Student: The target is an ACT domain-containing protein from Actinomycetota.
Target sequence: MSGPRGEARITNIDGHDIDVPPANHMLVVHNDDQPGQIGFVGTVLGDAGVNINDMHVGRSDKGATMVLAIGSPVPPEVLDRLRAADGILSVYALTG
Starting binder, the first baseline: HIIEHKGYIIKNSLKKDKDGTVRASISLEAPKGKPSKYEKNTIMLLNFINRFLLSKDLSPEKFYKEIEEFVKKNIN

Structure prediction before any mutation:
């Protein structure tokens, strides 16, 4: 496995140090930082066949933000399921 | 680099490491608290940096020109 020349990284967002590669698909999840939220998001994505390539979790006094680099788009019904879940404050899907 | 726009302060940089890795950073700061558009503005800036880093021309000069244009057009 190589570290190719010109590899690109996102290293800071909103004042948090992160180390996430750019991705054709990303998910940003704001949540209430209750136990199990990372596991819930991971399970929902995994059940939908969406690989998580990298993840960063930043915490604040109002909750947590997950930034996920994912291997495929998240189906709209899965996004709706995430958004409807208790403790998930917002979900943004980004495409490159 | 620092962009001041509509009361936001947007700090940004793009640097190339010794191993050839291009590293980019961006932060969005409002002058008082977190106004209602803060979250969406942060997401739009993340989307910008993501798309820029997926492109084939990762020059710092291009980055700084394009982020300034993006902020003027899109950040409210």
């Amino acid at each position: 496995m190589s570290g190719p020349r010109g590899e690109a990284r996102i290293t800071n967002i909103d004042g948090h140090d992160i180390d996430v590669p750019p991705a054709n698909h990303m998910l940003v999840v704001h949540n209430d930082d209750q136990p199990g939220q990372i596991g819930f998001v991971g399970t929902v994505l995994g059940d939908a066949g969406v690989n998580i390539n990298d993840m960063h979790v930043g915490r604040s006094d109002k909750g947590a933000t997950m930034v996920l680099a994912i291997g495929s788009p998240v189906p709209p019904e899965v996004l709706d399921r995430l958004r409807a879940a208790d403790g998930i404050l917002s979900v943004y899907a980004l495409t490159g | 680099h620092i962009i001041e726009h509509k009361g936001y302060i947007i700090k940004n940089s793009l640097k190339k490491d010794k191993d050839g890795t291009v590293r980019a950073s961006i932060s969005l700061e409002a002058p008082k608290g977190k106004p209602s558009k803060y979250e969406k503005n942060t997401i739009m800036l993340l989307n910008f940096i993501n798309r820029f880093l997926l492109s084939k021309d990762l020059s710092p000069e291009k980055f700084y020109k394009e982020i300034e244009e993006f902020v003027k057009k899109n950040i409210n």
The structures are computed, and the reported effects on binding, plausible as they may be, are predictions too, not measurements. Trial 1 makes two swaps in the binder: R to K at position 23, on strand 3, and R to N at position 51, on helix 1. The old R23 lies along the target's R9 and T11 and forms a salt bridge with its D19, while R51 rests on G96. Are these swaps harmful or helpful to the complex?

Tutor: Harmful, by prediction, so the baseline stays as it was. K23 keeps T11 but loses the salt bridge with D19, and N51 makes only faint contact with T95 and G96. Lost charge pairing and lost reach are likely reasons, though the pair can't be split into separate effects.

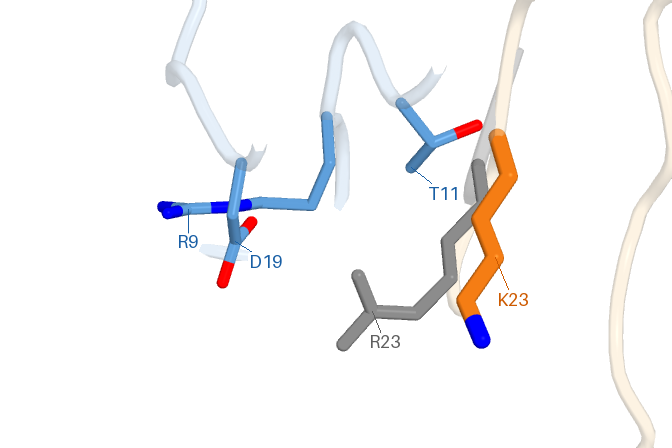
R to K at position 23 of the binder, with the old side chain in gray, the new one in orange, and target residues R9, T11 and D19 in blue. Only one of the repeated predictions is pictured each time, with dashes for its possible hydrogen bonds; a bond that most other predictions lack is treated as absent in the text.

Student: Trial 2 is L to W at position 54, near the end of helix 1. L54 sits against the target's P22, A23 and G96. Does the swap sacrifice binding strength?

Tutor: Yes, a great deal of it is predicted to go, and L54 stays. The model can't settle on a placement for this variant, so there are no new contacts to read. My inference is that tryptophan is too bulky for a spot that leucine fills.

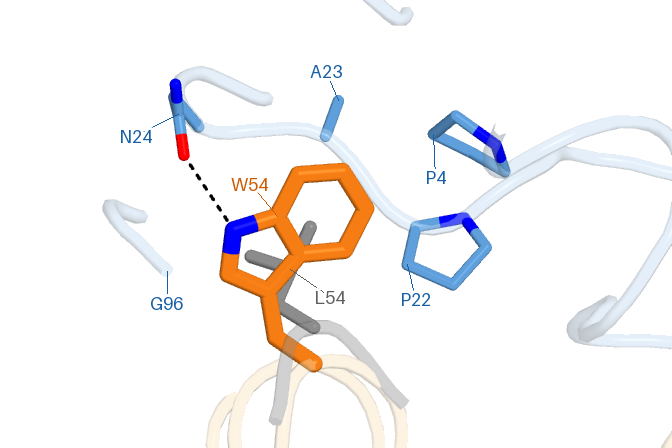
L to W at position 54 of the binder, shown with target residues P4, P22, A23, N24 and G96.

Student: Trial 3 is I to E at position 43, mid-helix. I43 makes greasy contact with the target's V28 and Y92. Would you call the variant a gain or a loss for binding?

Tutor: Seemingly a gain, as modelled, so E43 joins the baseline. E43 forms a salt bridge with the target's R83, hydrogen-bonds to the backbone of A93 and still touches Y92. Nearby, the binder's N47 also picks up a hydrogen bond to A93's backbone. The likely reason is charge: a negative side chain suits a neighbor like R83 better than an oily one does.

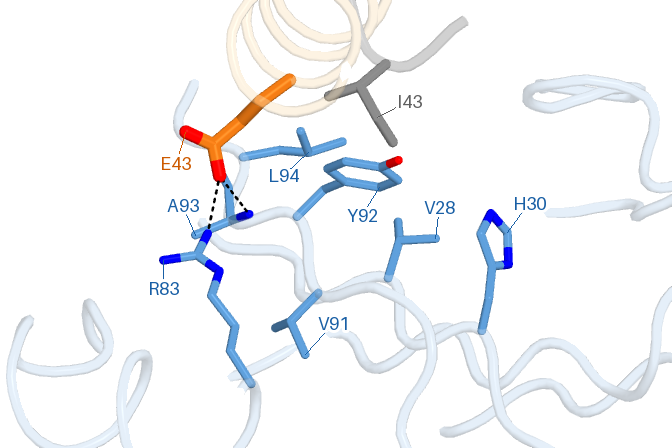
I to E at position 43 of the binder, shown with target residues V28, H30, R83, V91, Y92, A93 and L94.

Student: Trial 4 is S to T at position 55, in the loop just after helix 1. S55 has no steady contact with the target. Is this swap harmful or helpful?

Tutor: Neither; it is predicted to be roughly neutral, and S55 stays. T55 doesn't reach the target steadily either, so a small change there probably has little to act on.

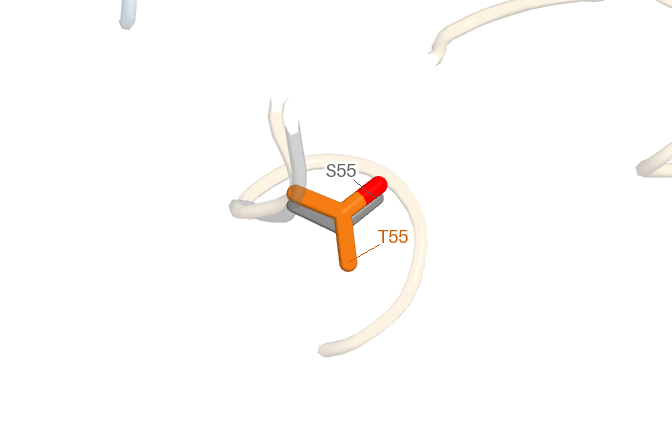
S to T at position 55 of the binder, with no target residue close enough to be drawn.

Student: Trial 5 is L to K at position 53, on helix 1. L53 nestles among the target's A8, I10 and P22. Does the swap sacrifice binding strength?

Tutor: Yes, heavily, according to the prediction, so L53 stays. K53 has no steady contact with the target, and the whole binder shifts. Strand 3 loses some of its backbone hydrogen bonding to R9 and T11. A charged side chain is probably a poor match for such a nonpolar patch.

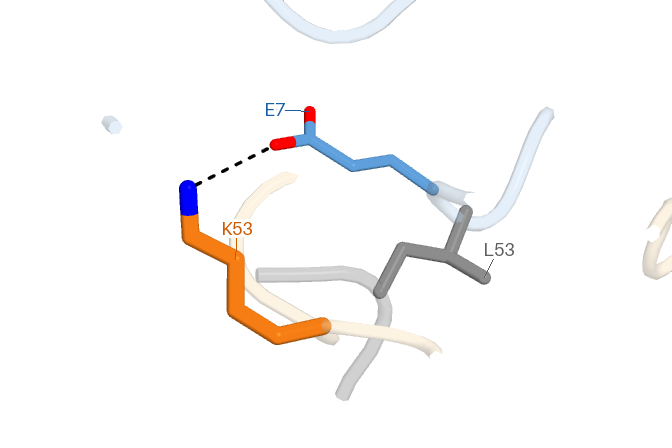
L to K at position 53, with the old binder laid onto the new pose and target residue E7 drawn.

Student: Trial 6 is N to L at position 50, one helical turn before L54. N50 touches the target's P22 and M26 and hydrogen-bonds to the backbone of A23. A gain or a loss, in your view?

Tutor: Seemingly neither; the model calls it a wash, and N50 stays. L50 spreads over P22, M26, L94, T95 and G96, but its bond to A23 is gone, as are N47's to A93 and R51's to T95. Perhaps the added nonpolar contact and the lost polar contact offset each other.

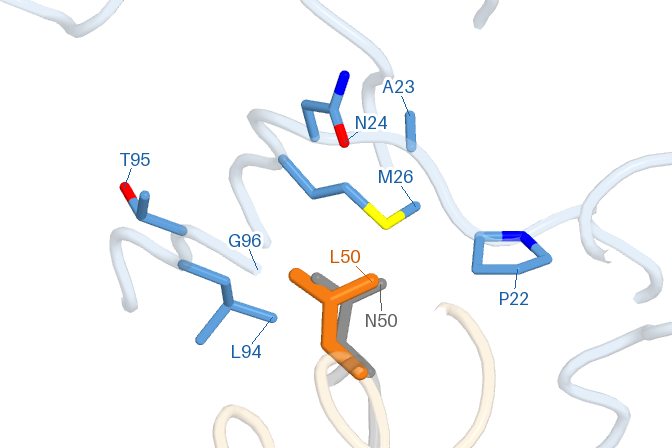
N to L at position 50 of the binder, shown with target residues P22, A23, N24, M26, L94, T95 and G96.

Student: Trial 7 pairs S to N at position 25, on strand 3, with L to F at position 54. S25 rests on the target's N12, and L54 on P22, A23 and G96. Are the swaps harmful or helpful?

Tutor: Harmful, by prediction, and neither is kept. Yet the contacts look richer: N25 adds hydrogen bonds to T11 and to N12's backbone, and F54 keeps its old neighbors and adds N24. So the contacts don't explain the result, and the trial can't say which swap is to blame.

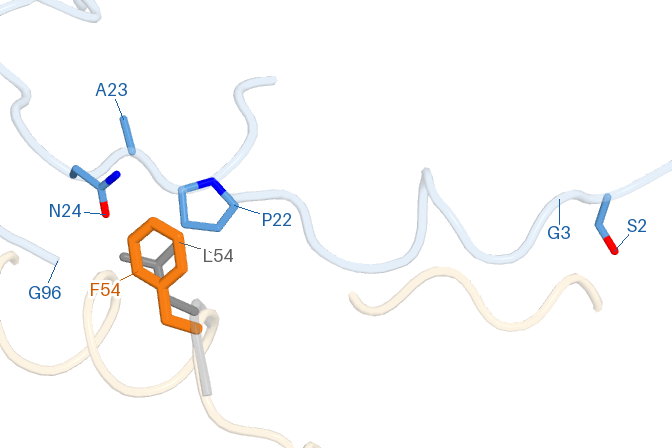
L to F at position 54 of the binder, shown with target residues S2, G3, P22, A23, N24 and G96.

Student: Trial 8 is E to L at position 39, early in helix 1. In the current baseline E39 only grazes the target's L89, S90 and Y92. Does the swap sacrifice binding strength?

Tutor: No, strength is expected to hold about level, and E39 stays. L39 settles against Y92. One more nonpolar contact seems to count for little here.

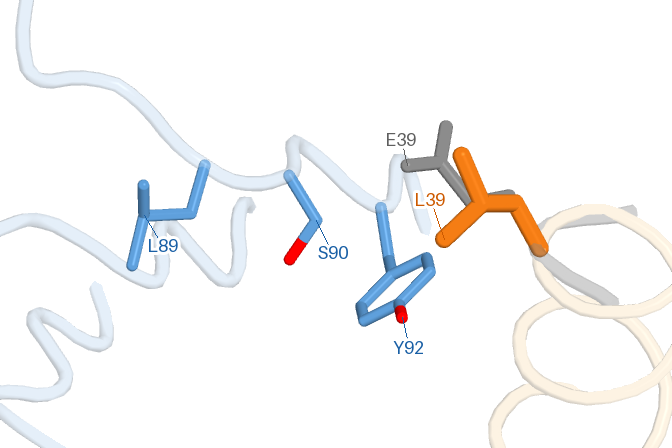
E to L at position 39 of the binder, shown with target residues L89, S90 and Y92.

Student: Trial 9 is S to D at position 27, on strand 3, where S27 sits against the target's D14. Is the variant a gain or a loss?

Tutor: Seemingly neither, on the computed evidence, so S27 stays. D27 hydrogen-bonds to the backbone of G15, but it puts a second negative charge near D14, and the neighboring L28 loses its backbone hydrogen bond to D14. Those effects may cancel.

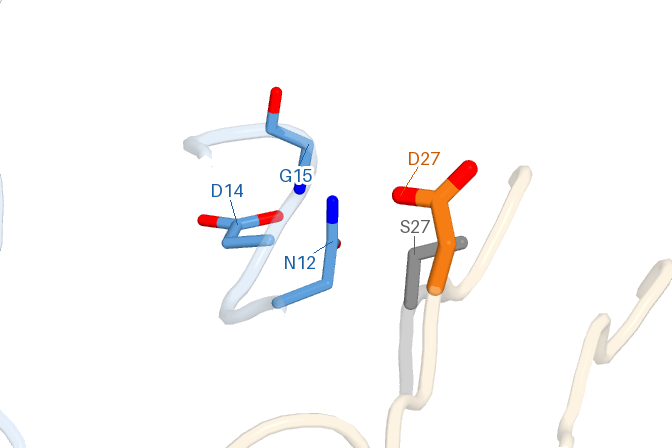
S to D at position 27 of the binder, shown with target residues N12, D14 and G15.

Student: Trial 10 is Y to K at position 38, early in helix 1. Y38 hydrogen-bonds to that same D14. Harmful or helpful to the complex?

Tutor: Helpful, the model predicts, and K38 joins E43 in the baseline. The contacts alone wouldn't suggest it, since K38 only skims D14 and the hydrogen bond is lost. A positive charge near a negative one is the likely benefit. Farther along, N50 also gains a hydrogen bond to T95's backbone.

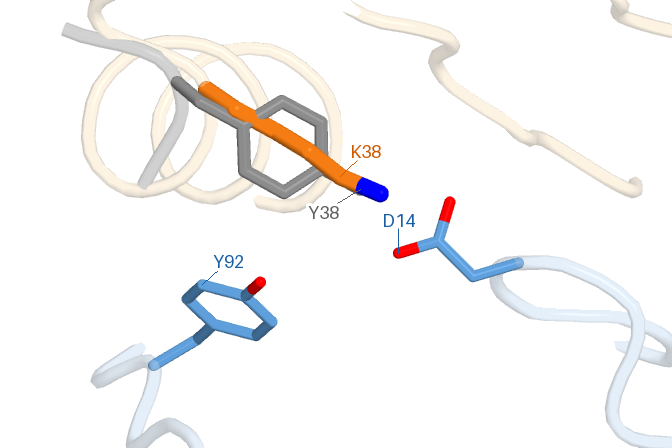
Y to K at position 38 of the binder, shown with target residues D14 and Y92.

Student: Trial 11 returns to position 50, this time N to H. N50 now touches P22 and L94 and hydrogen-bonds to the backbone of A23 and T95. Does the swap sacrifice binding strength?

Tutor: Yes, some is predicted to be lost, and N50 stays. H50 still bonds to A23's backbone, trades T95's for G96's, and touches N24, M26, L94 and T95. Around it, R51 loses its hydrogen bonds to T95 and L46 its contact with L94. The bulkier ring may disturb those neighbors, though the contacts don't settle it.

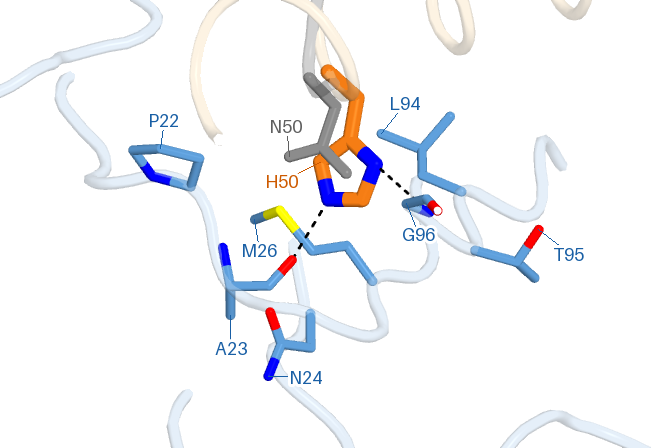
N to H at position 50 of the binder, shown with target residues P22, A23, N24, M26, L94, T95 and G96.

Student: Trial 12 is E to Y at position 39. E39 now rests on S90 and Y92. A gain or a loss for binding?

Tutor: Seemingly a wash, as predicted, so E39 stays. Y39 touches the same two residues, and its aromatic ring brings no visible advantage.

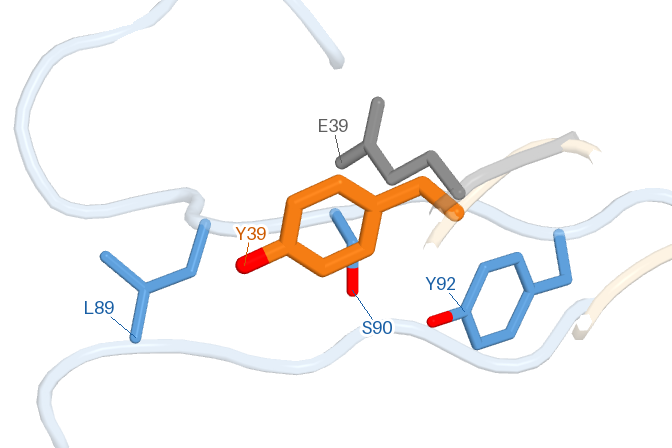
E to Y at position 39 of the binder, shown with target residues L89, S90 and Y92.

Student: Trial 13 is E to V at the same position, with the same old contacts. Harmful or helpful?

Tutor: Neither; the prediction is roughly neutral, and E39 stays again. V39 keeps Y92 but drops S90, while R23, over on strand 3, regains its salt bridge with D19. Position 39 looks tolerant so far.

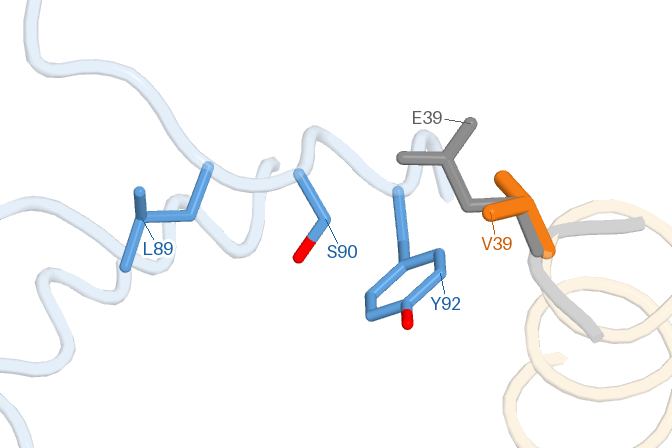
E to V at position 39 of the binder, shown with target residues L89, S90 and Y92.

Student: Trial 14 is N to L at position 47, mid-helix. N47 hydrogen-bonds to the backbone of A93 and T95 and touches L94. Does the swap sacrifice binding strength?

Tutor: Yes, strength is predicted to drop, so N47 stays. L47 touches L94 and T95 but can't make those hydrogen bonds, and N50 loses its own to T95. Leaving polar backbone without a partner is the probable cost.

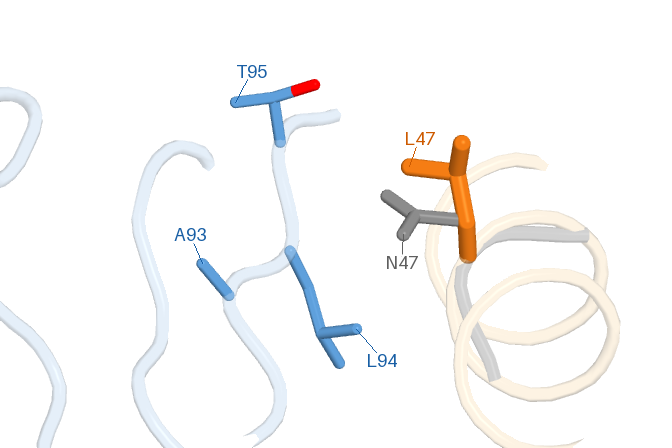
N to L at position 47 of the binder, shown with target residues A93, L94 and T95.

Student: Trial 15 is E to L at position 43, where E43 holds the salt bridge with R83, the hydrogen bond to A93's backbone and the contact with Y92. Is the variant a gain or a loss?

Tutor: Seemingly a loss, in the model's estimate, and E43 stays. L43 keeps only Y92, and N47 and N50 each lose a backbone hydrogen bond. This fits trial 3: near R83, a negative charge appears to be worth more than a greasy side chain.

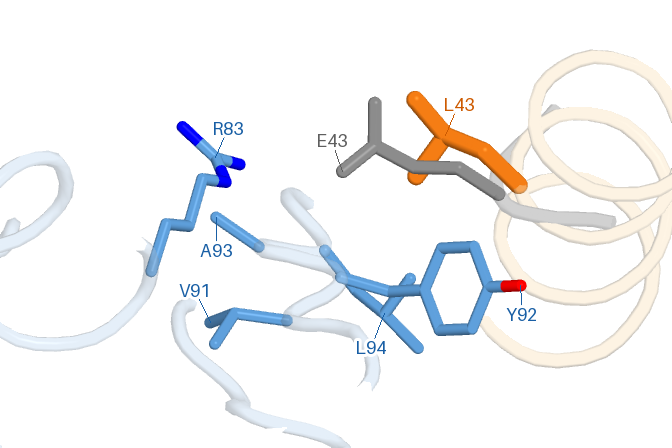
E to L at position 43 of the binder, shown with target residues R83, V91, Y92, A93 and L94.

Student: Trial 16 is E to K at position 39, reversing the charge beside S90 and Y92. Harmful or helpful to the complex?

Tutor: Neither, by prediction, so E39 stays. K39 hydrogen-bonds to the backbone of L89 and still touches S90, but lets go of Y92. One modest set of contacts seems to replace another.

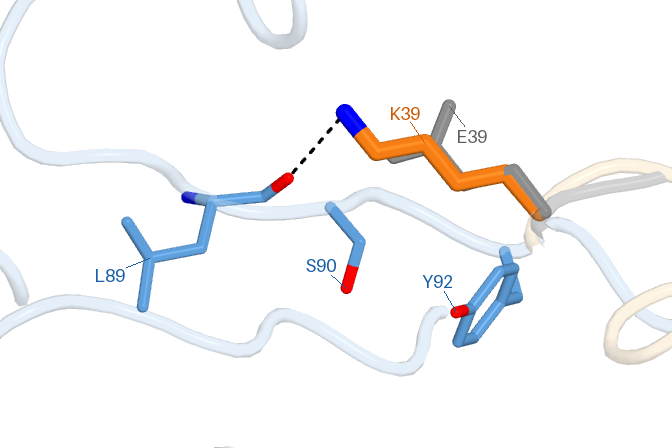
E to K at position 39 of the binder, shown with target residues L89, S90 and Y92.

Student: Trial 17 combines P to K at position 35, at the start of helix 1, with E to D at position 39. P35 has no steady contact with the target; E39 touches S90 and Y92. Do the swaps sacrifice binding strength?

Tutor: No, strength is predicted to improve, and both swaps enter the baseline. D39 hydrogen-bonds to S90 and Y92 and stays against Y92. K35 still has no steady contact. The new bonds may help, but the two swaps were never tried apart, so neither earns the credit.

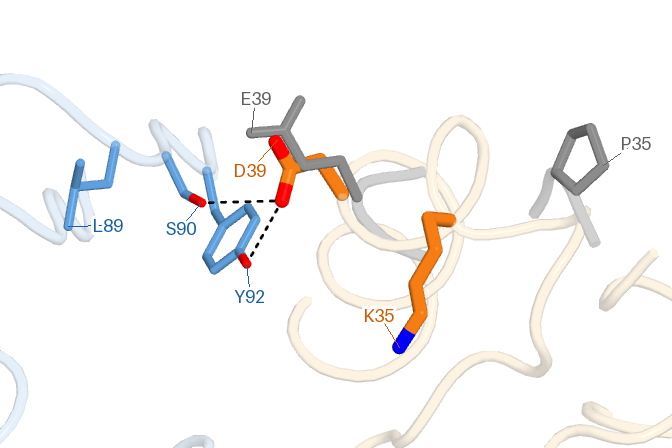
E to D at position 39 and P to K at position 35 of the binder, shown with target residues L89, S90 and Y92.

Student: Which design is the best overall, then?

Tutor: The one from trial 17, which carries K35, K38, D39 and E43. It is predicted to be far better than the start, and in its model K38 forms a full salt bridge with D14.
Final binder: HIIEHKGYIIKNSLKKDKDGTVRASISLEAPKGKKSKKDKNTEMLLNFINRFLLSKDLSPEKFYKEIEEFVKKNIN

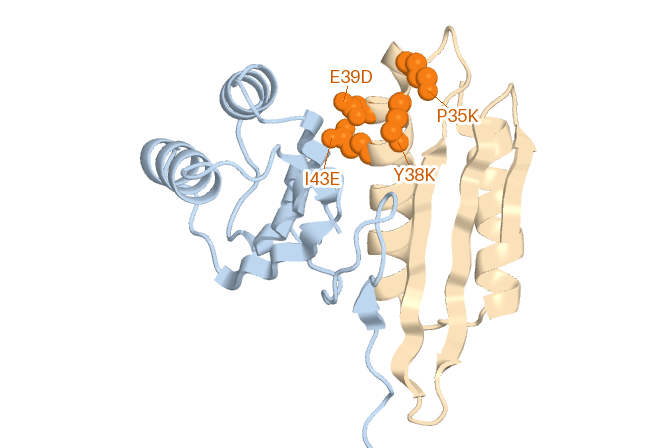
The whole final complex, with the target in pale blue, the binder in pale orange, and the side chains that differ from the start as orange spheres.

Student: What does this target want from a binder?

Tutor: The predictions favor a strand paired with a strand, and a helix whose side chains match what they face. Strand 3 of the binder trades backbone hydrogen bonds with the target's E7 to D14.

On the helix, position 53 wants a nonpolar side chain against A8, I10 and P22; lysine there is predicted to be very costly. Position 54 favors leucine. Tryptophan fares far worse, and phenylalanine was in a losing pair, so its own effect is uncertain.

Position 43 wants a negative charge for R83, since both isoleucine and leucine rank below glutamate. Position 38 favors lysine over tyrosine near D14. Position 47 wants asparagine, which can hydrogen-bond to the backbone of A93 and T95. At position 50, asparagine also serves well; leucine matches it, but histidine does not.

Position 39 is forgiving: leucine, tyrosine, valine and lysine all come out level with glutamate, and aspartate has only been seen improving things alongside K35. Keeping arginine at 23 and 51 looks prudent, though those two were only changed together.

So avoid putting charge into the nonpolar patch, crowding position 54, or giving up polar side chains that serve the target's backbone. And don't just tally contacts: trial 7 seems to gain them and is still predicted to bind less well.